# Editing a minibinder against a Streptomyces DinB family protein

The site on this Streptomyces DinB family protein posed a mixed chemical problem. Aromatic side chains, which generally favor burial, lay among acidic and basic ones, which are costly to take out of water without a polar partner. A 69-residue minibinder had to accommodate both.

All structures and binding outcomes here were computed, and none came from an assay.

Target sequence: MTEHPHENPARAVTGMVDHVLALAATWTRWDGRPFESDDRVYTPHKAIRRVADHLVDHLAELEARLAGEEPQADHWHASASTTEADLAPFTQQDLDEARSRLTRLARIWANRLEALSDDQLDASPGEGWSFRELARHLEGSTYYADAVGELS

Starting binder: RRRYYFSDDDAAVVVKRLLRDNGGRISLEELLRLMKGSPARPFIFEVLSFIRRHGSYEDLIEYVREYEE

Predicted structure:
């Protein structure tokens, strides 16, 4: 069993994206049958979308806090639901787009986290997670890719 | 009221399923053990963070019980 060896929050996020994209490289072989995990349905498209949604939604949360603003409530429940687009074949073009989007989001996250001091990373917002805890939460997004797994 | 850590609620769904499949009444220790041995392992952080913020495992149980309503 391997634990993530680094406690660097930026590396937690980039490591998650690296893991997701390593699995996604096998998803052009997907036969179109969705995967079930914990009463939810997952597909290559859904896994990529859920990972990207986490990166985007929590980036908005981080930026609002850094600006001294209250993060807006998230009323976007459709993110968890399986959409018709999630059921589409996963093509090489889809993989190329996923690589581009997730790599750029991971770089944004890494740059922001690396620019913060330990005091900023560990500051409690009261209700919610510190930025270090938020990065750990994002690291957990490997769940969505693992629900699809490595395809042969 | 804002929901920071369950905006997508996948962690709540996973915990609810684990409780349902294991009789609905398991200790926190048993829940964490089940999560460590399953694809739900990444959500252990969510569970512990919820409890720290809200003060008890009973609050988590009530939250997830009501989630799908």
């Amino acid at each position: 069993m391997t634990e993530h060896p680094h406690e660097n929050p930026a590396r937690a996020v980039t490591g998650m994206v690296d893991h997701v994209l390593a699995l996604a490289a096998t998803w052009t072989r997907w036969d179109g049958r969705p995967f079930e995990s914990d009463d939810r349905v997952y597909t290559p498209h859904k896994a990529i979308r859920r990972v990207a949604d986490h990166l985007v939604d929590h980036l908005a949360e981080l930026e609002a806090r850094l600006a001294g603003e209250e993060p807006q409530a998230d009323h976007w429940h459709a993110s968890a639901s399986t959409t018709e687009a999630d059921l589409a074949p996963f093509t090489q073009q889809d993989l190329d787009e996923a690589r581009s989007r997730l790599t750029r989001l991971a770089r944004i996250w890494a740059n922001r986290l690396e620019a913060l001091s330990d005091d900023q990373l560990d500051a409690s917002p009261g209700e919610g997670w510190s930025f270090r805890e938020l990065a750990r939460h994002l690291e957990g997004s490997t769940y969505y890719a693992d629900a699809v797994g490595e395809l042969s | 009221r804002r929901r920071y850590y369950f905006s997508d609620d996948d962690a709540a769904v996973v915990v609810k399923r684990l409780l349902r499949d294991n009789g609905g009444r398991i200790s926190l220790e048993e829940l964490l053990r089940l999560m460590k041995g399953s694809p739900a392992r990444p959500f252990i952080f969510e569970v512990l963070s919820f409890i720290r913020r809200h003060g008890s495992y009973e609050d988590l149980i009530e939250y997830v019980r009501e989630y799908e309503e």

A script chose the edits, making each mutant from the running best, initially the starting binder.

## Y4F and D8F

The Y4F, D8F mutant was predicted to bind more weakly and was dropped. Both binder positions lay in the N-terminal loop. Y4 had only grazed the target, whereas D8 had formed a salt bridge with target R50 and a hydrogen bond to target H54. Phenylalanine can do neither, a plausible cost, although the mutant could not be placed reliably and neither edit was isolated.

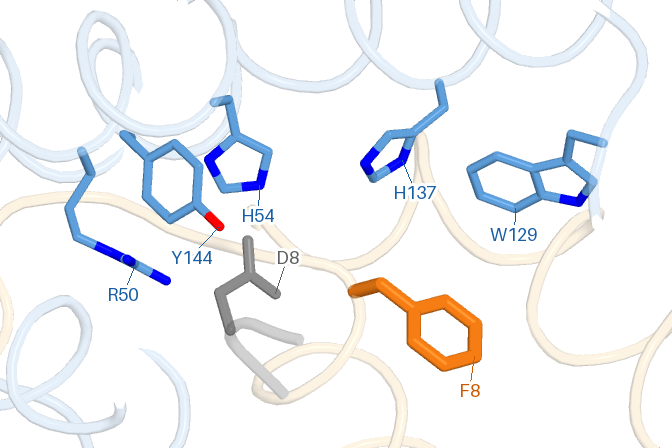
D8F overlaid on the earlier pose, with the old side chain gray, the new one orange, and target R50, H54, W129, H137 and Y144 blue. Throughout, dashed lines are the polar contacts of just the one model drawn; some don't hold up in repeat predictions, and the text doesn't count them.

## K16R

K16R was predicted to stabilize the complex, and this mutant became the running best. Neither lysine nor arginine at this helix 1 position touched the target consistently. Binder R53, in helix 3, gained contact with target W129, but the contacts did not explain how the edit helped.

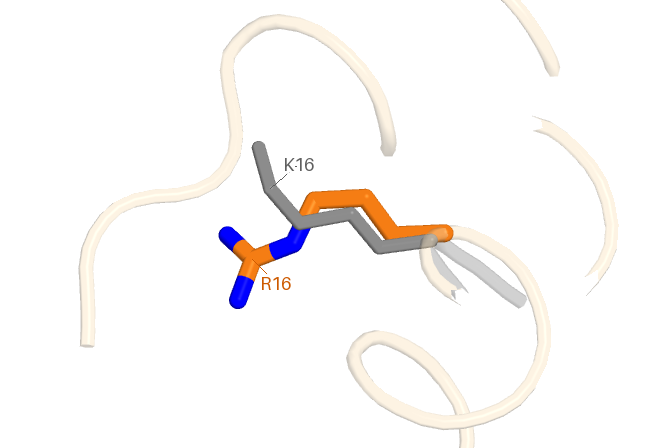
K16R, with no target residue near enough to draw.

## R17F and P42E

Predicted binding was much weaker with R17F and P42E, which were discarded. In binder helix 1, R17 had rested against target D38 and D39; in helix 3, P42 had met target G140. No dependable pose emerged. Removing a positive charge beside two acids and crowding a carboxylate against the target helix could each have hurt.

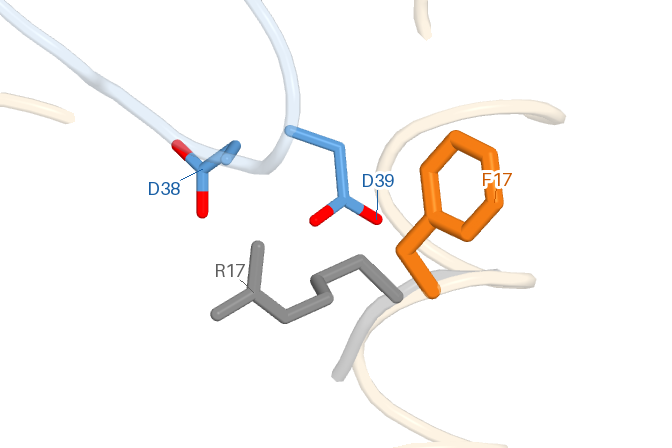
R17F overlaid on the earlier pose, beside target D38 and D39.

## A40I and F45Y

A40I with F45Y was predicted to destabilize the complex greatly and was not kept. In binder helix 3, A40 had lacked a steady target partner, while F45 had nestled among target W129, E133, R136 and H137. An added hydroxyl might have fitted poorly there, or isoleucine might have disturbed the binder's own packing; the uncertain pose left both possible.

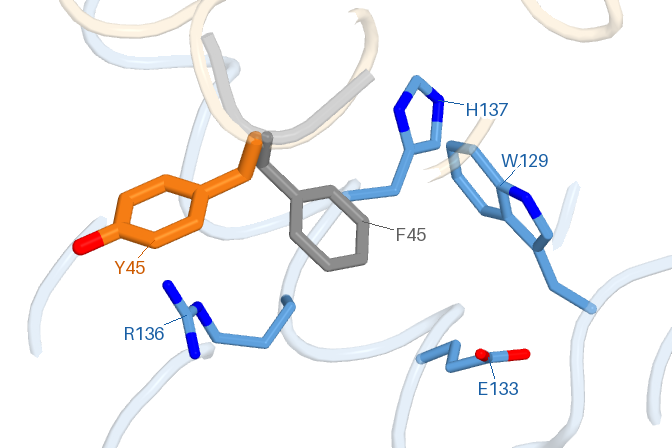
F45Y overlaid on the earlier pose, among target W129, E133, R136 and H137.

## Y5H

Y5H weakened predicted binding, so the running best stood. The binder's loop tyrosine had hydrogen-bonded to target E61 and lain against target G128 and W129. The smaller histidine ring perhaps could not span both sites, though its position was unresolved.

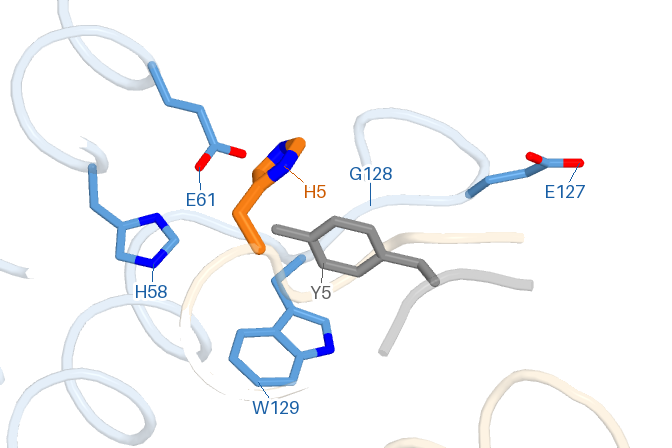
Y5H overlaid on the earlier pose, near target E61, G128 and W129.

## Y5E and V14A

The Y5E, V14A mutant was predicted to bind far more weakly and was set aside. It had no trustworthy pose. Glutamate replaced the binder's ring with a negative charge where target E61 had been a partner, suggesting repulsion. V14A shortened a helix 1 side chain that had touched target D38, but its share could not be separated.

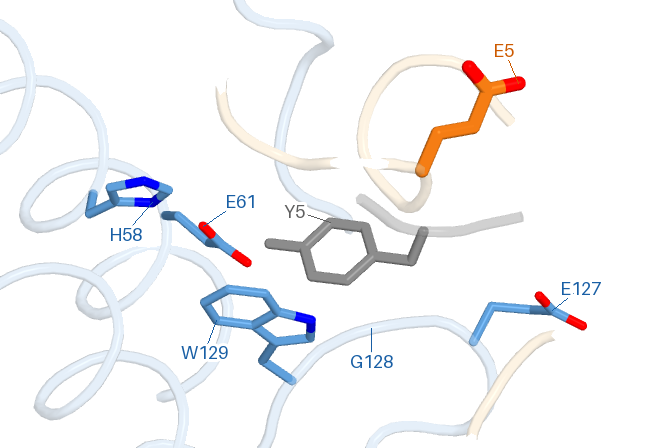
Y5E with target H58, E61, E127, G128 and W129.

## P39S and R53E

Together, P39S and R53E were predicted to destabilize the complex, and both were dropped. In binder helix 3, P39 had merely brushed target Y143. Binder R53 had engaged the target through a hydrogen bond to the G128 backbone, contact with W129 and a salt bridge to E133. Charge reversal seemed the likelier cause, without a firm pose to support that reading.

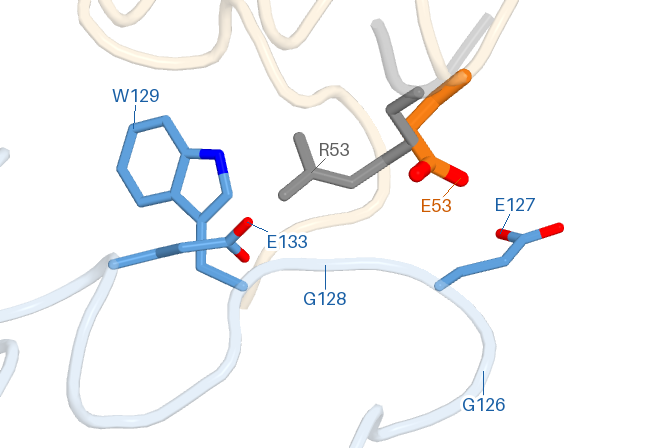
R53E with target G128, W129 and E133.

## R20H

With R20H, predicted binding was weaker, and arginine stayed. Binder R20, in helix 1, had formed a salt bridge with target D39. Histidine is shorter and mostly neutral, so it probably could not sustain that pairing; the mutant's placement was uncertain.

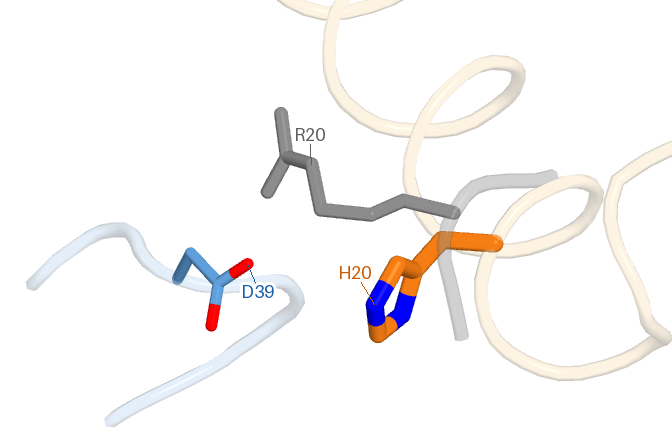
R20H beside target D39.

## S7L and R16K

S7L with the reversion R16K left predicted binding about the same and was not adopted. Binder loop residue S7 had touched target W129 and hydrogen-bonded to target H137, whereas leucine found no lasting partner. Position 16 stayed off the interface. Binder F45 and S49 lost packing against target W129, while binder R53 gained a hydrogen bond to the target G126 backbone, perhaps in partial compensation.

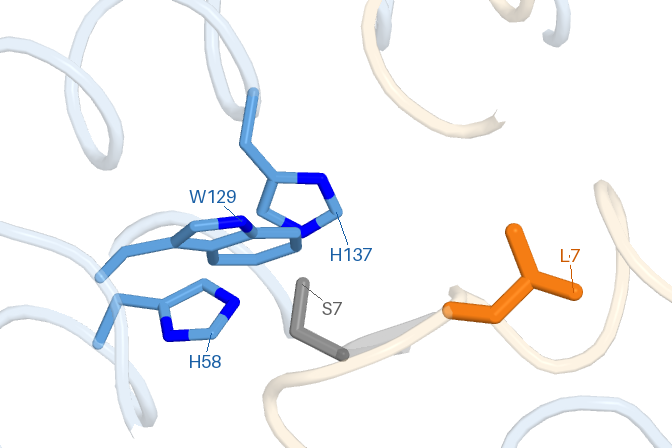
S7L with target H58, W129 and H137.

## F43Y and R52E

F43Y plus R52E made predicted binding much weaker, leaving the running best unchanged. In binder helix 3, F43 had leaned on target Y143, and R52 had paired with target E133. The edits made the ring more polar and turned an attractive charge into a potentially repulsive one. Either might explain the failure to find a clear pose.

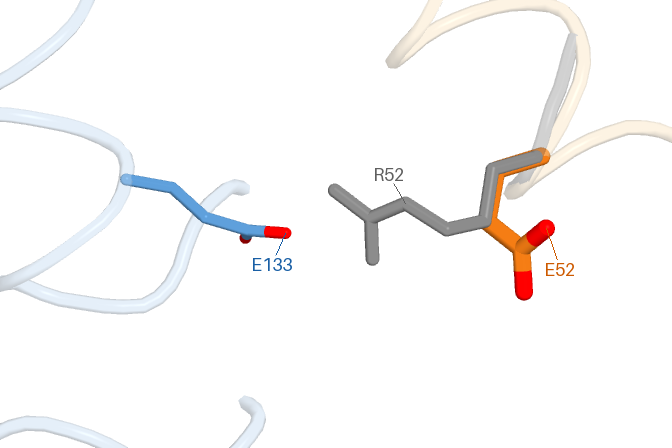
R52E overlaid on the earlier pose, beside target E133.

## D10Y and F43H

D10Y and F43H were predicted to destabilize the complex severely and were discarded. In binder helix 1, D10 had formed salt bridges with target R40 and R50 and a hydrogen bond to target Y144. Tyrosine removed that charge, while histidine offered target Y143 a more polar neighbor. Both were plausible costs, but the bound arrangement was unresolved.

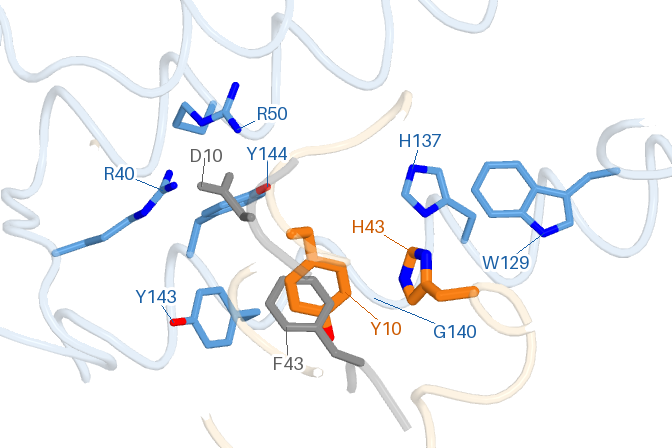
D10Y and F43H with target R40, R50, Y143 and Y144.

## R20Y and P42I

The R20Y, P42I mutant was predicted to bind more weakly and was not retained. Tyrosine removed the binder charge facing target D39, and isoleucine put a branched side chain where proline had met target G140. The pose was unreliable, and since R20H alone had also weakened predicted binding, no separate penalty could be assigned to P42I.

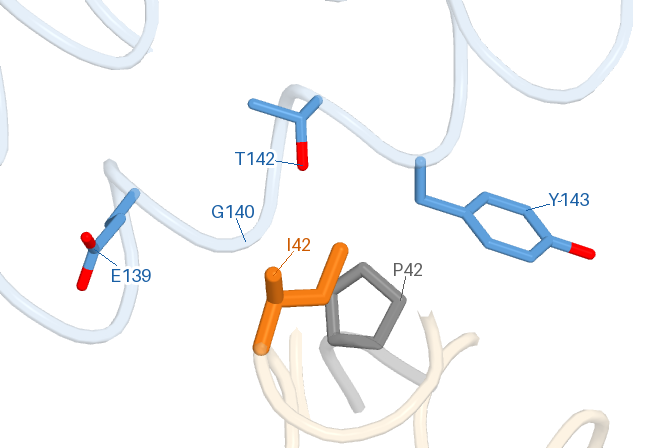
P42I with target E139, G140, T142 and Y143.

## D10Y and P42I

Predicted binding fell sharply with D10Y and P42I, and neither was carried forward. This mutant also lacked a credible pose. Both D10Y mutants had now suffered large losses, suggesting that target R40 and R50 needed an acidic partner, although crowding at target G140 could have contributed here.

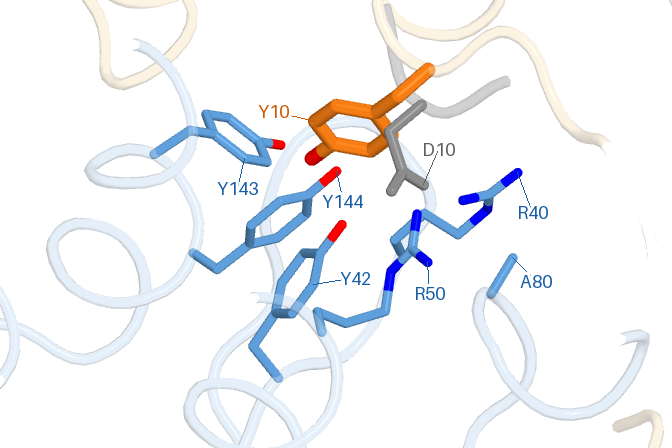
D10Y overlaid on the earlier pose, near target R40, R50 and Y144.

## F45W and E69L

F45W with E69L left the complex's predicted stability essentially unchanged, so the running best stood. Binder W45 kept contact with target W129, E133 and R136, but not H137, and binder S49 and R53 lost their hold on target W129. At the binder's C-terminus, leucine only skimmed target R40, as glutamate had. The site evidently had room for a larger ring at binder position 45.

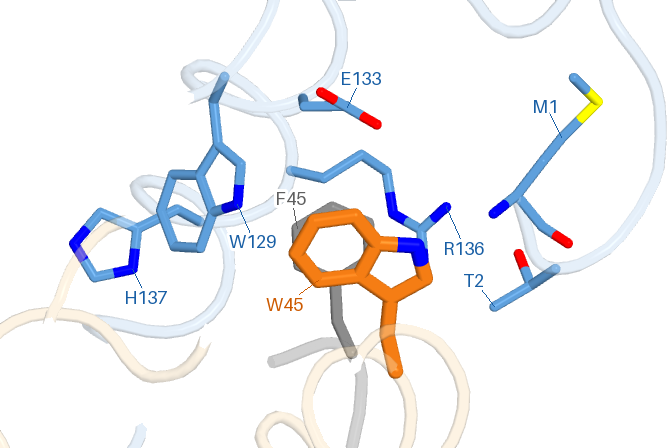
F45W among target W129, E133, R136 and H137.

## P42A and F45W

The P42A, F45W mutant was predicted to bind far more tightly and became the running best. Binder A42 reached target Y143 as well as G140, and W45 retained all of phenylalanine's partners. Target D146 gained contact with binder P39 and a salt bridge with binder R41. Meanwhile, binder Y5 lost packing against target G128 and W129, as did binder S7 against W129.

Small, helix-favoring alanine may have let helix 3 sit better against the target. F45W had brought no gain alongside E69L, which pointed to P42A or the combination, but alanine was never tested alone.

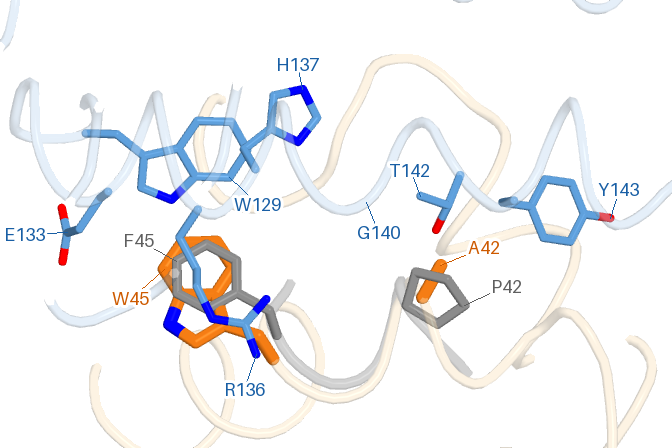
F45W and P42A with target W129, E133, R136, H137, G140 and Y143.

## S7L and V14A

S7L and V14A were predicted to stabilize the complex, and both entered the running best. Binder S7 had by then only brushed target W129 and H137, and leucine made no steady contact. Binder A14 still touched target D38 but lacked valine's contact with target Y143.

The pose shifted: binder F6 met target W129, binder W45 left it, and binder P39 reached target A147. That repositioning may have supplied the gain. Both edits had appeared in mutants that did not improve, so their value probably depended on the surrounding sequence.

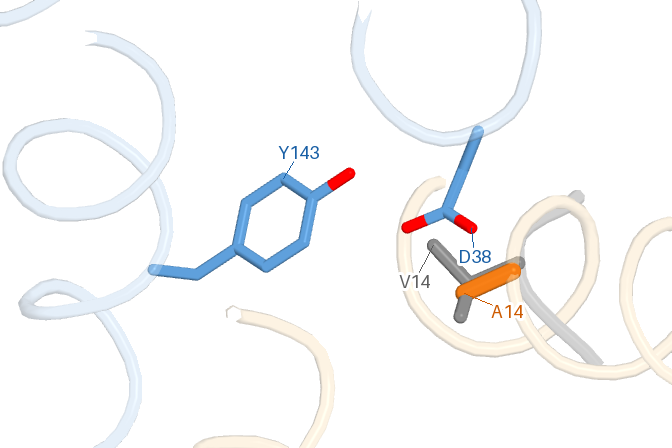
V14A with target D38 and Y143.

## F43L and S49R

Predicted binding hardly changed with F43L and S49R, which were not adopted. Binder L43 preserved the contact with target Y143. Also in helix 3, R49 replaced a by then unengaged serine, touching target W129, pairing with E133 and hydrogen-bonding to the G128 backbone. Binder V13 and W45 gained contacts too. However, binder R53 lost its hydrogen bond to target G128, binder D8 lost its bond to target H54, and binder E46 left target W129. Gains and losses apparently cancelled.

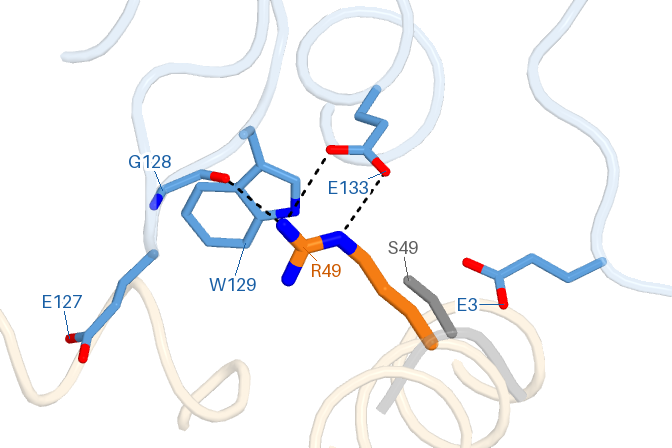
S49R with target G128, W129 and E133.

## F43L and R52A

F43L with R52A was predicted to destabilize the complex greatly and was discarded. No reliable pose remained. Binder F43 had contacted target Y143, but leucine had been tolerated alongside S49R, casting suspicion on R52A. Yet binder R52 had no steady target partner in the running best, so the contacts did not explain the loss. Its charge may have mattered, or R49 may have masked a cost of L43.

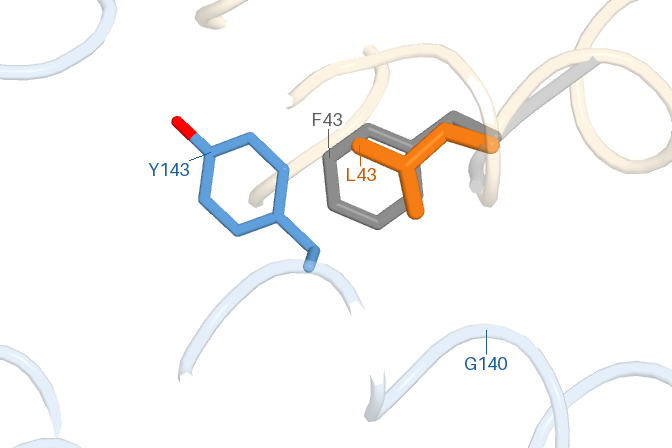
F43L overlaid on the earlier pose, near target G140 and Y143.

## The design with S7L, V14A, K16R, P42A and F45W

The overall best design carried S7L, V14A, K16R, P42A and F45W. It was predicted to bind far more tightly than the starting binder, with a confidently modelled interface.

Final binder: RRRYYFLDDDAAVAVRRLLRDNGGRISLEELLRLMKGSPARAFIWEVLSFIRRHGSYEDLIEYVREYEE

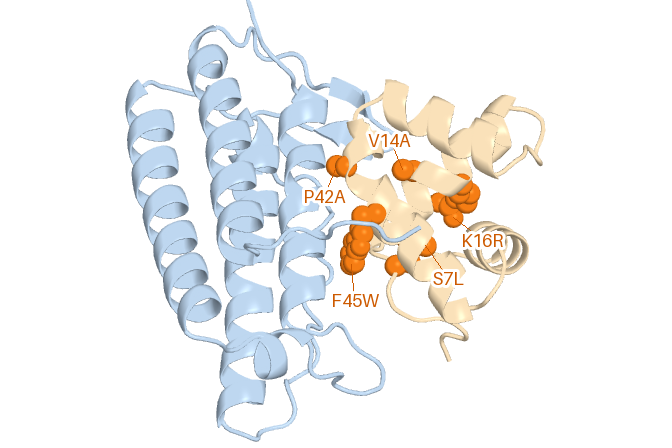
The whole final complex, with the target pale blue, the binder pale orange and side chains that differ from the start as orange spheres.

## What the predictions favored

Along binder helix 1, the predictions favored complementary charges: an acid at position 10 for target R40, R50 and Y144, and arginines at 17 and 20 for target D38 and D39. In the preceding loop, they favored keeping binder Y5, with F6 against target W129 and D8 hydrogen-bonded to target H54.

Along binder helix 3, they favored small A42 against target G140 and Y143, combined with large aromatic W45 against target E133, R136 and H137. A nonpolar side chain at binder position 43 suited target Y143. Binder R41 and R53 flanked this patch, pairing with target D146 and E133, respectively.

Mutants fared worse in the predictions when they replaced the binder's charged residues at 8, 10, 17 or 20 with rings, put glutamate at 5, 42, 52 or 53, carried tyrosine or histidine at 43 or tyrosine at 45, or removed R52. Most of these warnings came from paired edits, so they applied more firmly to the combinations than to any single substitution.